Biochemist: The target is a tetratricopeptide repeat-containing protein from unclassified Candidatus Kentron, and the binder is a 71-residue minibinder.
Target sequence: MTIITVMSLAIITVTLSDQETANKKSLLMRLNELGSSALARGRLEIAEDYHQRALIIGKELDDEREIALSLINLGLVANFREELDKAEEYYQRAFAISERLEYKKGMARSLFGFGLLSLDRKDPASARNYWQR
Starting binder sequence: PTRAEVFMELMNIVEALFDKFGGNISKKEFRKELREEVKKSKFSPEDLEPYIRDIVYESFDKIFAEMKAAQ

Predicted complex (target, then binder):
Amino acid sequence: MTIITVMSLAIITVTLSDQETANKKSLLMRLNELGSSALARGRLEIAEDYHQRALIIGKELDDEREIALSLINLGLVANFREELDKAEEYYQRAFAISERLEYKKGMARSLFGFGLLSLDRKDPASARNYWQR
Amino acid sequence: PTRAEVFMELMNIVEALFDKFGGNISKKEFRKELREEVKKSKFSPEDLEPYIRDIVYESFDKIFAEMKAAQ
């Protein structure tokens, strides 16, 4: 194997890896968009699936900002499924990541999720009716 | 509109305001800017106001304190 052949394989490998990373990032963002749309339409199981897939890709890329956003989205799904302890775990994980990174978007969204959680815990039946009004 | 649609729109509006001002905005100015953005949204103020009142304003000091601490 010549030095030129080894260098050519290395360059091709790096280029394909960069393109694969970009494709995964685009898919992650689209999955979160689809998950948010499904959540807005009340399709909670489908929303969860989309956001779980986005979370997996975020972990593969070690993209901690995207991991935090996917966790927040899963927390929202859990909140609307009335799985409030699960929602809290998601928001706490997302806030910890966002705070460490000084990621203002993640921090703000996590805090908003905690606000929703607090409202539902105080009076779930009344809060549910209020939200629908 | 669905409960989730309204909540998601409000969350996006509040996030955009924090990005614009970086947490360096008074409570009075935030409320003014929020009302302006609500007018621009596809949902009526009547749909958004209960969430604004019960989530945004109730958690306001905590949200801004955490945003300022992160700077």
């Amino acid at each position: 194997m010549t030095i030129i052949t080894v260098m050519s394989l290395a360059i091709i490998t790096v280029t394909l890896s960069d393109q694969e990373t970009a494709n995964k990032k685009s898919l992650l963002m689209r999955l979160n968009e689809l998950g948010s749309s499904a959540l807005a339409r009340g399709r909670l199981e489908i929303a969860e699936d989309y956001h779980q897939r986005a979370l997996i890709i975020g972990k593969e890329l070690d993209d901690e900002r995207e991991i935090a956003l996917s966790l927040i989205n899963l927390g929202l799904v859990a909140n609307f499924r009335e799985e409030l302890d699960k929602a809290e775990e998601y928001y706490q994980r997302a806030f910890a990541i966002s705070e460490r990174l000084e990621y203002k978007k993640g921090m703000a969204r996590s805090l908003f999720g905690f606000g929703l959680l607090s409202l539902d815990r105080k009076d779930p039946a009344s809060a549910r009716n209020y939200w629908q009004r | 509109p669905t409960r989730a649609e309204v909540f998601m729109e409000l969350m996006n509006i509040v996030e955009a305001l924090f990005d614009k001002f970086g947490g360096n905005i008074s409570k009075k100015e935030f409320r003014k800017e929020l009302r302006e953005e609500v007018k621009k949204s596809k949902f009526s103020p009547e749909d958004l106001e209960p969430y604004i009142r019960d989530i945004v304003y109730e958690s306001f000091d905590k949200i801004f304190a955490e945003m300022k601490a992160a700077q």

Structural biologist: Everything we discuss here, structures and binding effects alike, is a computed prediction; nothing has been measured.

Biochemist: The first round combines Pro50Leu, Tyr51Phe and Ile63Ala, all in the binder's third helix. Pro50 and Tyr51 have no steady contact with the target, while Ile63 packs against the target's Leu111. How does this variant fare against the starting design?

Structural biologist: It is predicted to bind more poorly, so the start remains the best design so far. The model gives no reliable placement for the three new residues. Alanine is much smaller than isoleucine, so lost packing on Leu111 may contribute, but the mutations came together and the blame can't be divided.

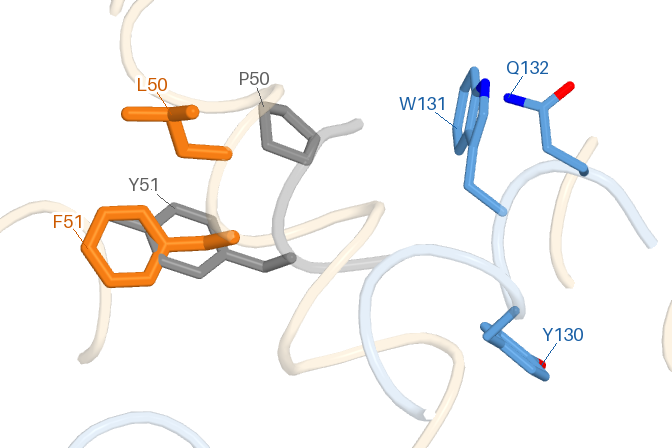
Close-up of Tyr51Phe and Pro50Leu near the target's Tyr130, Trp131 and Gln132, with old side chains gray, new ones orange and target residues blue. The close-ups each come from a single predicted structure, whose polar contacts are dashed; a bond that most other predictions lack is treated as absent in the text.

Biochemist: Next is Arg53Tyr, alone, in helix 3. The arginine has no steady contact with the target. Gain, loss or wash?

Structural biologist: A wash, by prediction, and the best design so far stays as it is. Tyr53 finds no steady contact either. Elsewhere, the binder's Ile63 picks up the target's Phe112, while Asn12 loses its hydrogen bond to the target's Arg109. A position that doesn't touch the target probably has little direct say in binding.

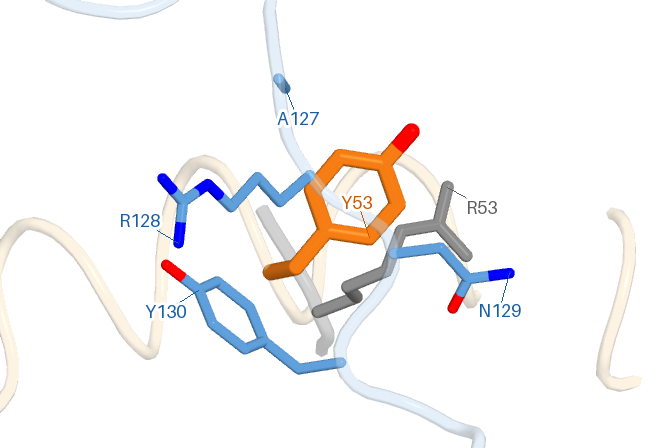
Close-up of Arg53Tyr, with the target's Ala127, Arg128, Asn129 and Tyr130.

Biochemist: Now Glu66Val, again a single mutation in helix 3. Glu66 packs on the target's Phe95 and Leu111, but its negative charge sits close to that of the target's Glu99. My colleague thinks the valine variant binds more poorly than the best design so far. Is that true?

Structural biologist: No, it is predicted to bind far more strongly, and it becomes the new best design. Val66 packs on the target's Met107. Nearby, Ile63 now reaches Phe112 as well as Leu111, and Ala70 touches Lys104, though Asn12's hydrogen bond to Arg109 and Val56's packing on Phe112 are lost. The likely reason is that valine removes the repulsion from Glu99 and offers a greasy side chain to a greasy neighbor.

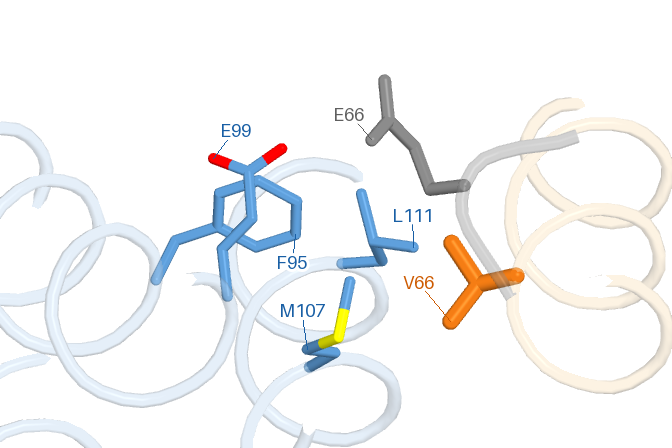
Close-up of Glu66Val, with the target's Phe95, Glu99, Met107 and Leu111.

Biochemist: With Val66 in place, the next round makes three mutations: Arg3Met and Phe7Lys in helix 1, and Ala70Asp in the loop at the far end. Arg3 packs on the target's Phe80 and forms a salt bridge with Asp120. Phe7 sits among Leu76, Phe80, Phe112 and Leu116, and Ala70 touches Lys104. How does the variant compare?

Structural biologist: It is predicted to fare far worse, so the Val66 design is kept. None of the new side chains is placed with confidence. Lysine puts a charge where phenylalanine met four hydrophobic residues, and methionine cannot replace arginine's salt bridge. Either could explain the drop, and this round doesn't separate them.

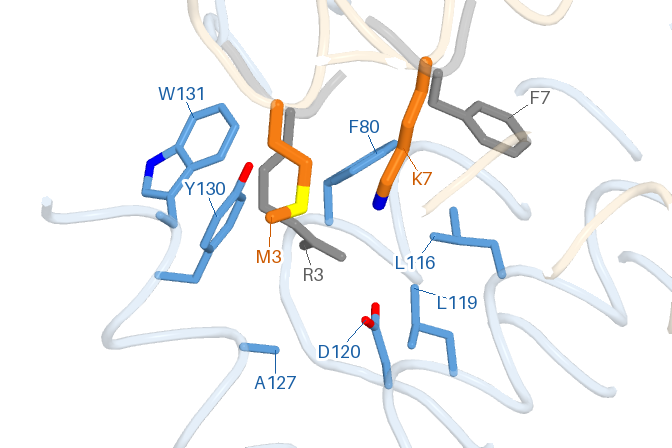
Close-up of Phe7Lys and Arg3Met, laid onto the earlier design's pose, with the target's Phe80, Leu116, Leu119, Asp120, Ala127, Tyr130 and Trp131.

Biochemist: Then Glu5Asp with Glu15Arg, both in helix 1. Glu5 packs on the target's Ala40. Glu15 packs on Lys105 and forms a salt bridge with Arg109. Quick check: gain, loss or wash?

Structural biologist: A large predicted loss, and the best design so far is unchanged. Neither new residue has a dependable position in the model. Arg15 would bring positive charge towards a target patch that already holds Lys105 and Arg109, so repulsion is a reasonable inference. The effect of the shorter Asp5 can't be told apart from it.

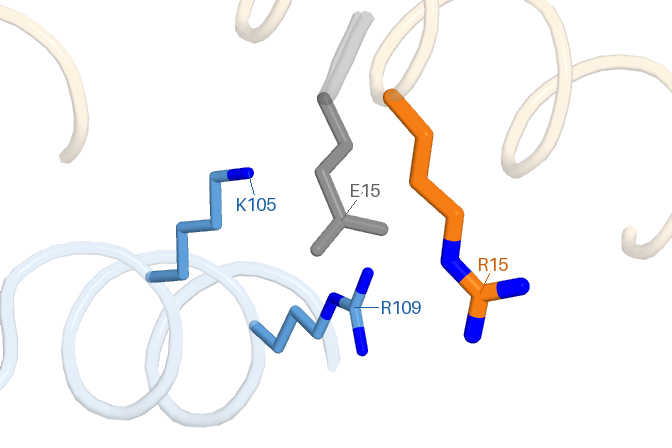
Close-up of Glu15Arg, with the target's Lys105 and Arg109.

Biochemist: The next pair is Ala4Arg in helix 1 and Glu46Met in helix 3. Ala4 packs on the target's Leu39 and Phe80; Glu46 has no steady contact. Is my colleague right that this variant binds more poorly than the best design so far?

Structural biologist: Yes, far more poorly by prediction, so neither mutation is kept. Arg4 actually gains contacts: its side chain hydrogen-bonds to the backbone of Leu39 and packs on Leu39, Gly42 and Phe80. Ser59 and Lys62 also reach the target's Trp131. But Thr2 loses its hydrogen bond to the backbone of Ala40, Arg3 leaves Phe80 and Glu5 leaves Ala40. Perhaps the large arginine crowds its neighbors. Met46 still touches nothing steadily.

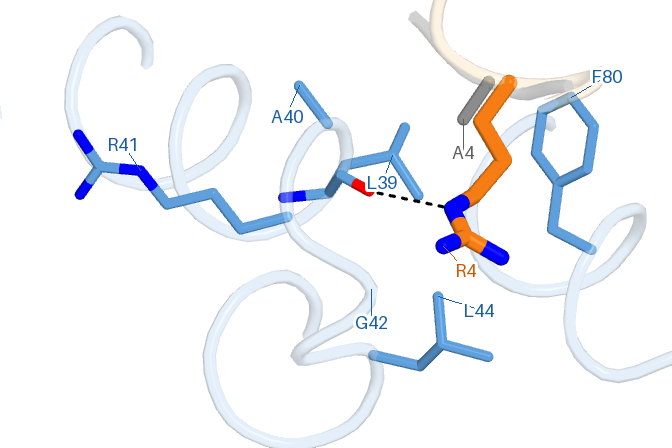
Close-up of Ala4Arg, with the target's Leu39, Ala40, Arg41, Gly42, Leu44 and Phe80.

Biochemist: Next, Met8Phe and Met11Asp, both in helix 1. Met8 packs on the target's Ser36, and Met11 on Arg109 and Phe112. How does this one do?

Structural biologist: Far worse, according to the prediction, and the best design so far stands. The new side chains have no trustworthy placement. Aspartate might attract Arg109, but it gives up methionine's greasy surface beside Phe112, which may cost more. Phe8 could also contribute.

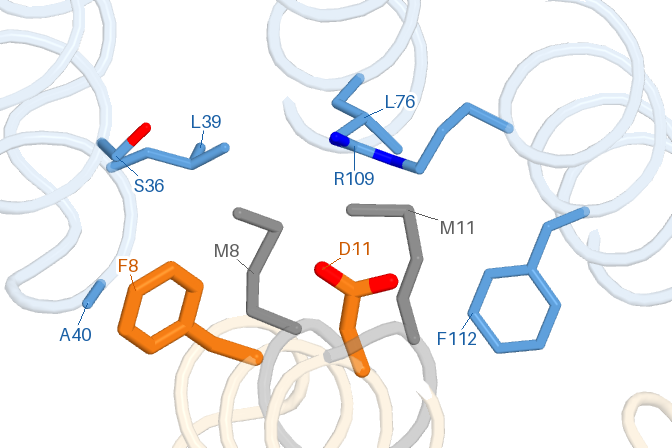
Close-up of Met11Asp and Met8Phe, with the target's Ser36, Leu39, Ala40, Leu76, Arg109 and Phe112.

Biochemist: This round has Met11Phe in helix 1, plus Ser59Asn and Ile63Leu in helix 3. Met11 packs on the target's Arg109 and Phe112, Ser59 only grazes Leu111 and Gly115, and Ile63 packs on Leu111 and Phe112. Gain, loss or wash?

Structural biologist: A predicted loss, so all three are dropped. Phe11 keeps the old contacts, Asn59 just grazes Gly115, and Leu63 adds Ala108 to its two partners. Met8 gains Ala40, but Thr2's hydrogen bond to Ala40's backbone goes, as do Glu5's packing on Ala40 and Glu15's on Lys105. Those losses along helix 1 may outweigh the gains, and no single mutation can be blamed.

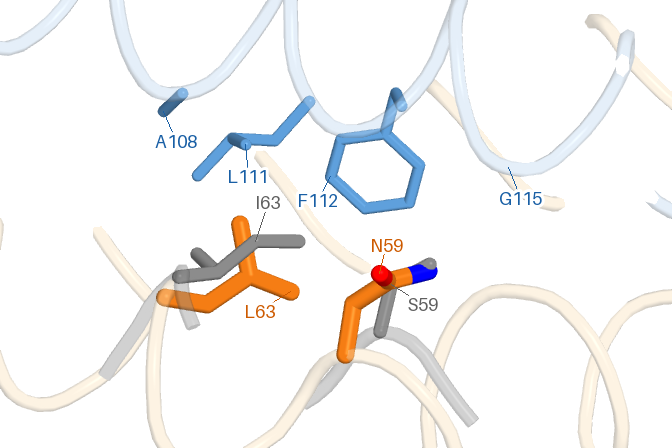
Close-up of Ile63Leu and Ser59Asn, with the target's Ala108, Leu111, Phe112 and Gly115.

Biochemist: Staying in helix 3, we have Ile55Val with Ile63Met. Ile55 packs on the target's Phe112, Gly115, Leu116 and Leu119; Ile63 still packs on Leu111 and Phe112. My colleague expects poorer binding than the best design so far. Do you agree?

Structural biologist: No, predicted binding is comparable, and the best design so far is not replaced. The smaller Val55 keeps Phe112 and Gly115 but lets go of Leu116 and Leu119. Met63 holds both old partners. Met8 gains Ala40 and Val56 gains Phe112, which may balance what Val55 gives up.

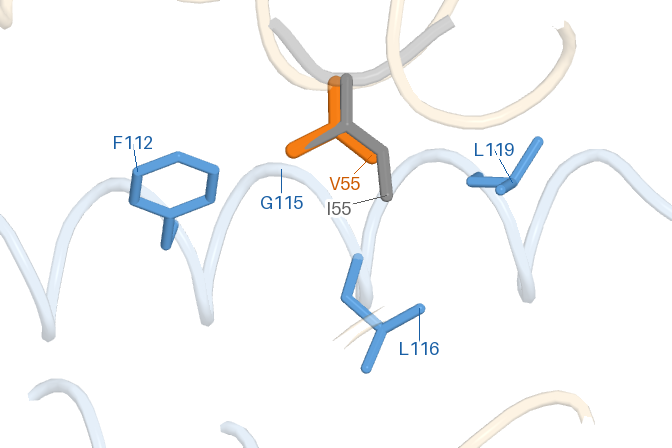
Close-up of Ile55Val, with the target's Phe112, Gly115, Leu116 and Leu119.

Biochemist: A close relative follows: Ile55Val again, now with Ile63Leu. The old residues and their contacts are the ones just described. How does it fare?

Structural biologist: Far better, by prediction, and both mutations carry forward. Val55 again keeps Phe112 and Gly115, while Leu63 packs on Ala108, Leu111 and Phe112. Met8 touches Ala40, and Met67's backbone gains a hydrogen bond to Lys104. Beside Val55, leucine is predicted to beat methionine at position 63, perhaps because its branched shape fits these hydrophobic neighbors better. The gain over the previous best still belongs to the pair.

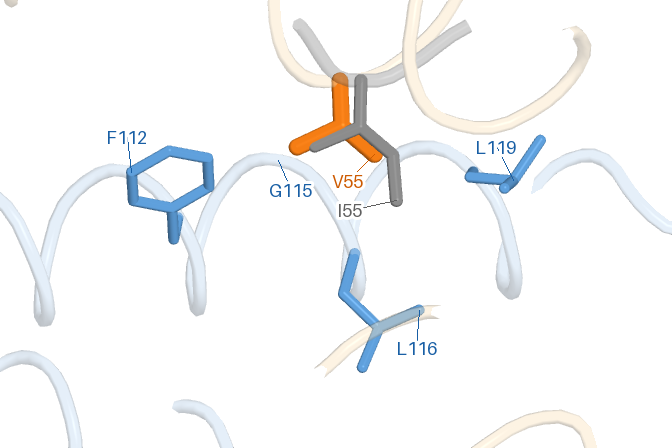
Close-up of Ile55Val in the variant that also carries Ile63Leu, with the target's Phe112, Gly115, Leu116 and Leu119.

Biochemist: Now a single mutation in helix 3, Tyr51Asn. In the current best design, Tyr51 packs on the target's Leu119. Gain, loss or wash?

Structural biologist: A large predicted loss, so Tyr51 stays. Asn51 can't be placed reliably. Asparagine is polar and lacks the aromatic ring, so it is probably a poor partner for Leu119.

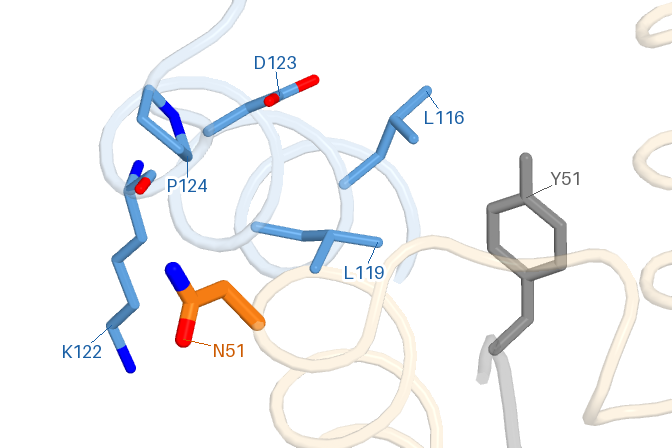
Close-up of Tyr51Asn, laid onto the earlier design's pose, with the target's Leu116, Leu119, Lys122, Asp123 and Pro124.

Biochemist: Another single mutation: Leu63Ala. Leu63 packs on the target's Ala108, Leu111 and Phe112. Is it true, as my colleague thinks, that alanine here binds more poorly?

Structural biologist: Yes, and by a wide margin in the prediction; Leu63 is retained. Ala63 reaches only Phe112, and Met67's backbone loses its hydrogen bond to Lys104. Glu15 gains a salt bridge with Lys105, and Phe18 and Ser59 reach Phe112, yet these don't seem to compensate. Alanine is probably too small to fill leucine's place.

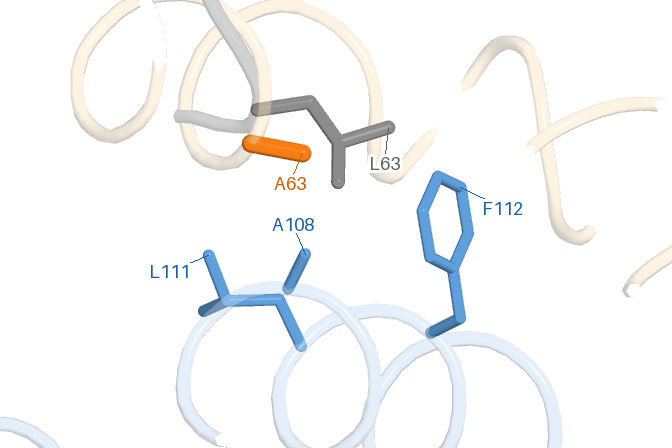
Close-up of Leu63Ala, with the target's Ala108, Leu111 and Phe112.

Biochemist: Back to helix 1 for Ala4Val, alone. Ala4 packs on the target's Leu39 and Phe80. How does valine compare?

Structural biologist: It is predicted to fare worse, so Ala4 remains. Val4 keeps both contacts and adds Ala40, but Thr2's side chain loses its hydrogen bond to Ala40's backbone. The extra bulk may disturb that neighboring bond.

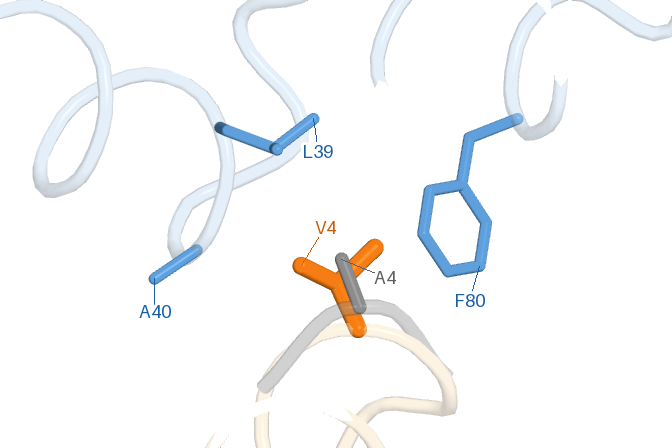
Close-up of Ala4Val, with the target's Leu39, Ala40 and Phe80.

Biochemist: A triple next: Val14Tyr and Glu15Met in helix 1, with Met67Gln in helix 3. Val14 packs on the target's Phe112. Glu15 packs on Arg109 and forms a salt bridge with it. Met67 packs on Lys104, and its backbone hydrogen-bonds to that residue. Gain, loss or wash?

Structural biologist: A predicted loss; the best design so far is unchanged. Tyr14 touches Ala108 and Phe112, and Met15 packs on Lys105, Ala108 and Arg109, but Gln67 merely brushes Lys104. Small shifts elsewhere go both ways. The missing salt bridge and the weaker hold on Lys104 are plausible causes, not separable here.

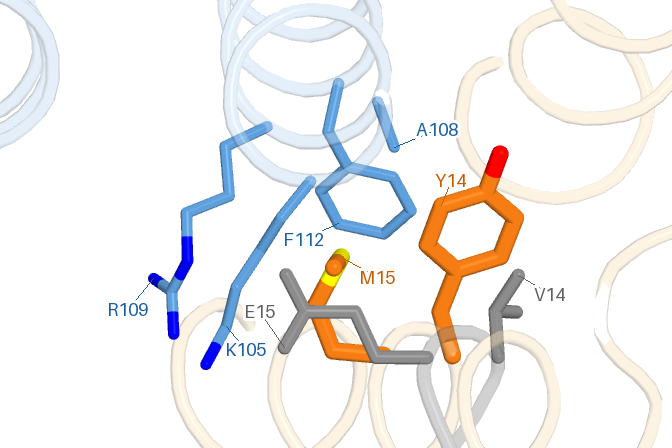
Close-up of Glu15Met and Val14Tyr, with the target's Lys105, Ala108, Arg109 and Phe112.

Biochemist: Then Val55Asn and Lys62Ile, both in helix 3. Val55 packs on the target's Phe112 and Gly115, Lys62 on Leu111. My colleague again thinks the variant binds more poorly than the best design so far. Your opinion?

Structural biologist: Your colleague is right: the prediction is far poorer binding, and Val55 and Lys62 both stay. Neither replacement has a clear position. Polar asparagine is likely a bad match for Phe112; what Ile62 contributes is unknown.

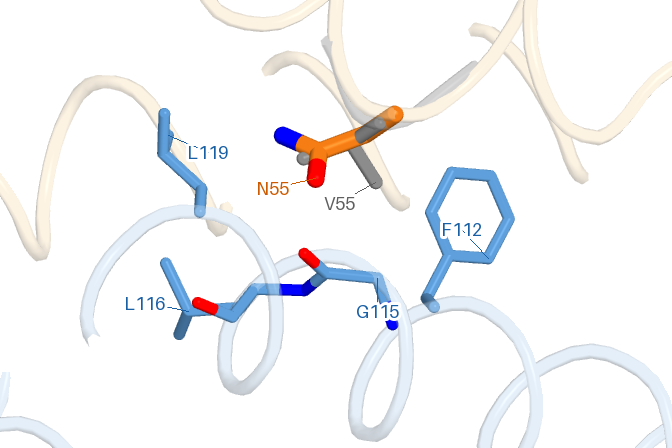
Close-up of Val55Asn, laid onto the earlier design's pose, with the target's Phe112, Gly115, Leu116 and Leu119.

Biochemist: Position 4 returns with Ala4Phe, a single mutation. The alanine still packs on the target's Leu39 and Phe80. How does phenylalanine do?

Structural biologist: Far worse, in the prediction, so it isn't kept. Phe4 packs on Leu39, Ala40 and Phe80, more than alanine does. However, Glu5 loses Ala40, Phe7 loses Phe80 and Met8 loses Leu39. The big ring seems to take space its neighbors were using.

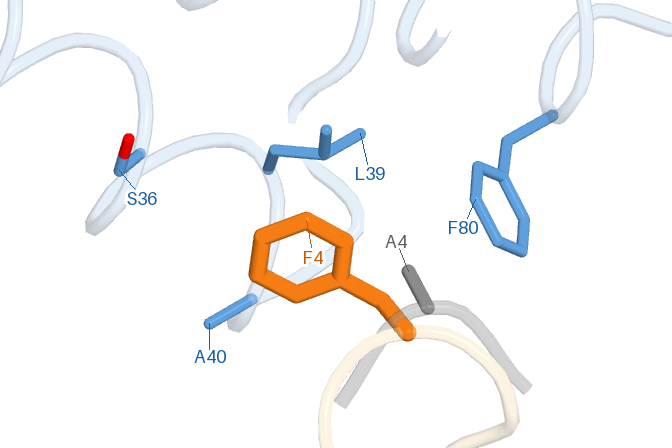
Close-up of Ala4Phe, with the target's Ser36, Leu39, Ala40 and Phe80.

Biochemist: Another triple: Glu15Met in helix 1, Tyr51Asp in helix 3 and Ala70Asn in the end loop. Glu15 packs on and salt-bridges the target's Arg109, Tyr51 packs on Leu119, and Ala70 touches Lys104. Gain, loss or wash?

Structural biologist: A large predicted loss, and nothing carries forward. No new contact can be read with confidence. Met15 gives up the charge pairing, and Asp51 sets a charge where a ring met Leu119. Both are plausible causes, and they arrived together.

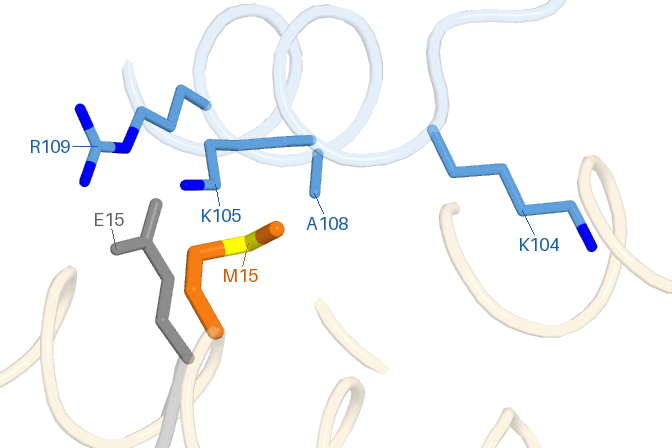
Close-up of Glu15Met, with the target's Lys104, Lys105, Ala108 and Arg109.

Biochemist: Next, Arg3Phe in helix 1 with Met67Glu in helix 3. Arg3 packs on the target's Phe80 and salt-bridges Asp120. Met67 packs on Lys104, with a backbone hydrogen bond to it. Does this variant bind more poorly than the best design so far, as my colleague supposes?

Structural biologist: Yes, far more poorly by prediction, so both old residues stay. The new ones have no settled position. Phenylalanine could still meet Phe80, but it can't form a salt bridge with Asp120, which may be the main cost. Glu67 might have been expected to suit Lys104; the contacts don't show why it fails to rescue the variant.

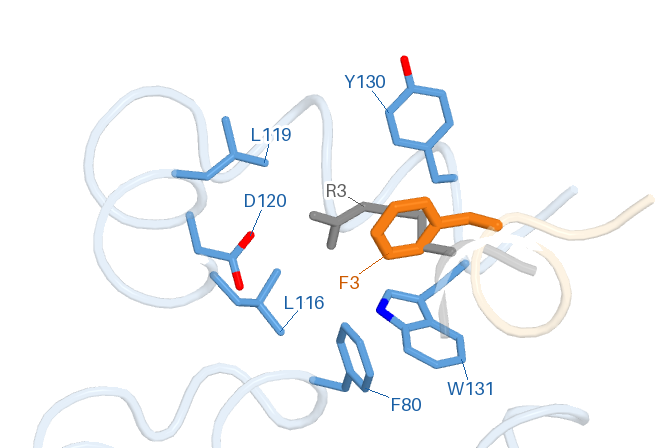
Close-up of Arg3Phe, with the target's Phe80, Leu116, Leu119, Asp120, Tyr130 and Trp131.

Biochemist: Now Ala4Pro and Met8Leu in helix 1, together with Tyr51Phe in helix 3. Ala4 packs on the target's Leu39 and Phe80, Met8 on Leu39 and Ala40, and Tyr51 on Leu119. How does the trio fare?

Structural biologist: Better, by prediction, and all three carry forward. Pro4 and Leu8 keep the contacts of the residues they replace, while Phe51 packs on Leu116 as well as Leu119. Losing tyrosine's polar hydroxyl may suit that greasy spot, but the gain can't be assigned to any one of the three.

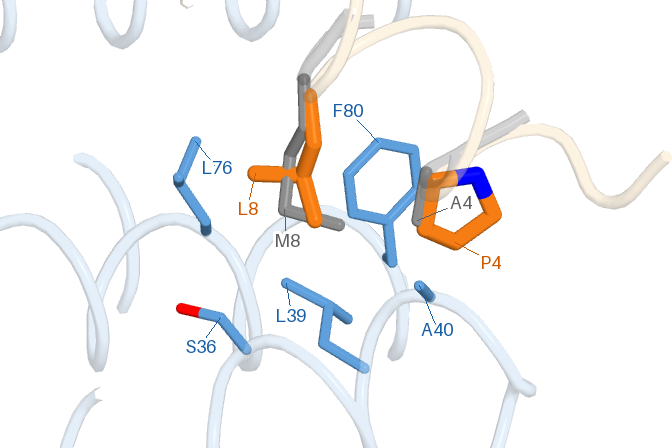
Close-up of Met8Leu and Ala4Pro, with the target's Ser36, Leu39, Ala40, Leu76 and Phe80.

Biochemist: So where does the design end up?

Structural biologist: This last variant is the overall best, predicted to bind far more strongly than the start. It carries Ala4Pro, Met8Leu, Tyr51Phe, Ile55Val, Ile63Leu and Glu66Val.
Final binder sequence: PTRPEVFLELMNIVEALFDKFGGNISKKEFRKELREEVKKSKFSPEDLEPFIRDVVYESFDKLFAVMKAAQ

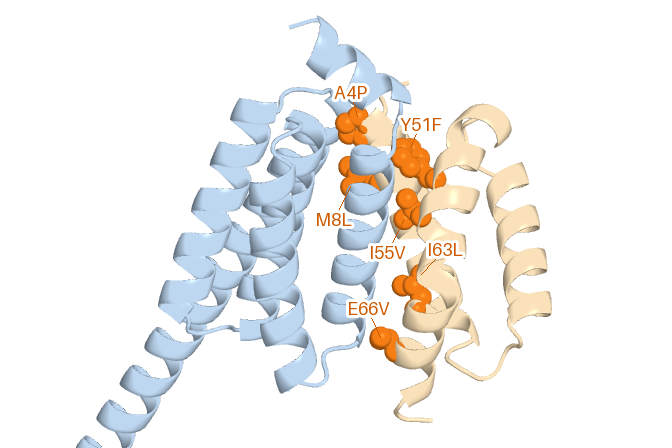
The whole final complex, target pale blue and binder pale orange, with the side chains that differ from the start shown as orange spheres.

Biochemist: What does this target want from a binder?

Structural biologist: The predictions favor a greasy core with charges matched at its edges. In helix 1, Phe7 fills the pocket formed by the target's Leu76, Phe80, Phe112 and Leu116, and the one variant with a lysine there fares far worse, though in company. In helix 3, position 63 wants a full-sized hydrophobic side chain: leucine beats methionine beside Val55, and alanine alone costs a great deal. Position 51 favors an aromatic ring against Leu119; asparagine alone is predicted to be very harmful. Position 55 accepts valine, while asparagine appears only in a failed pair. At position 66, valine clearly suits Met107 better than a glutamate near Glu99.

At the edges, keep Arg3 for Asp120 and Glu15 for Arg109. Every variant that replaces either is predicted to be worse, though always with other mutations present. Position 4 has little room to spare: valine and phenylalanine each lower predicted binding on their own, even while adding contacts, and proline is known only from a successful trio. So avoid charge or polarity in the core, like charges facing each other, and bulk that pushes good neighbors away.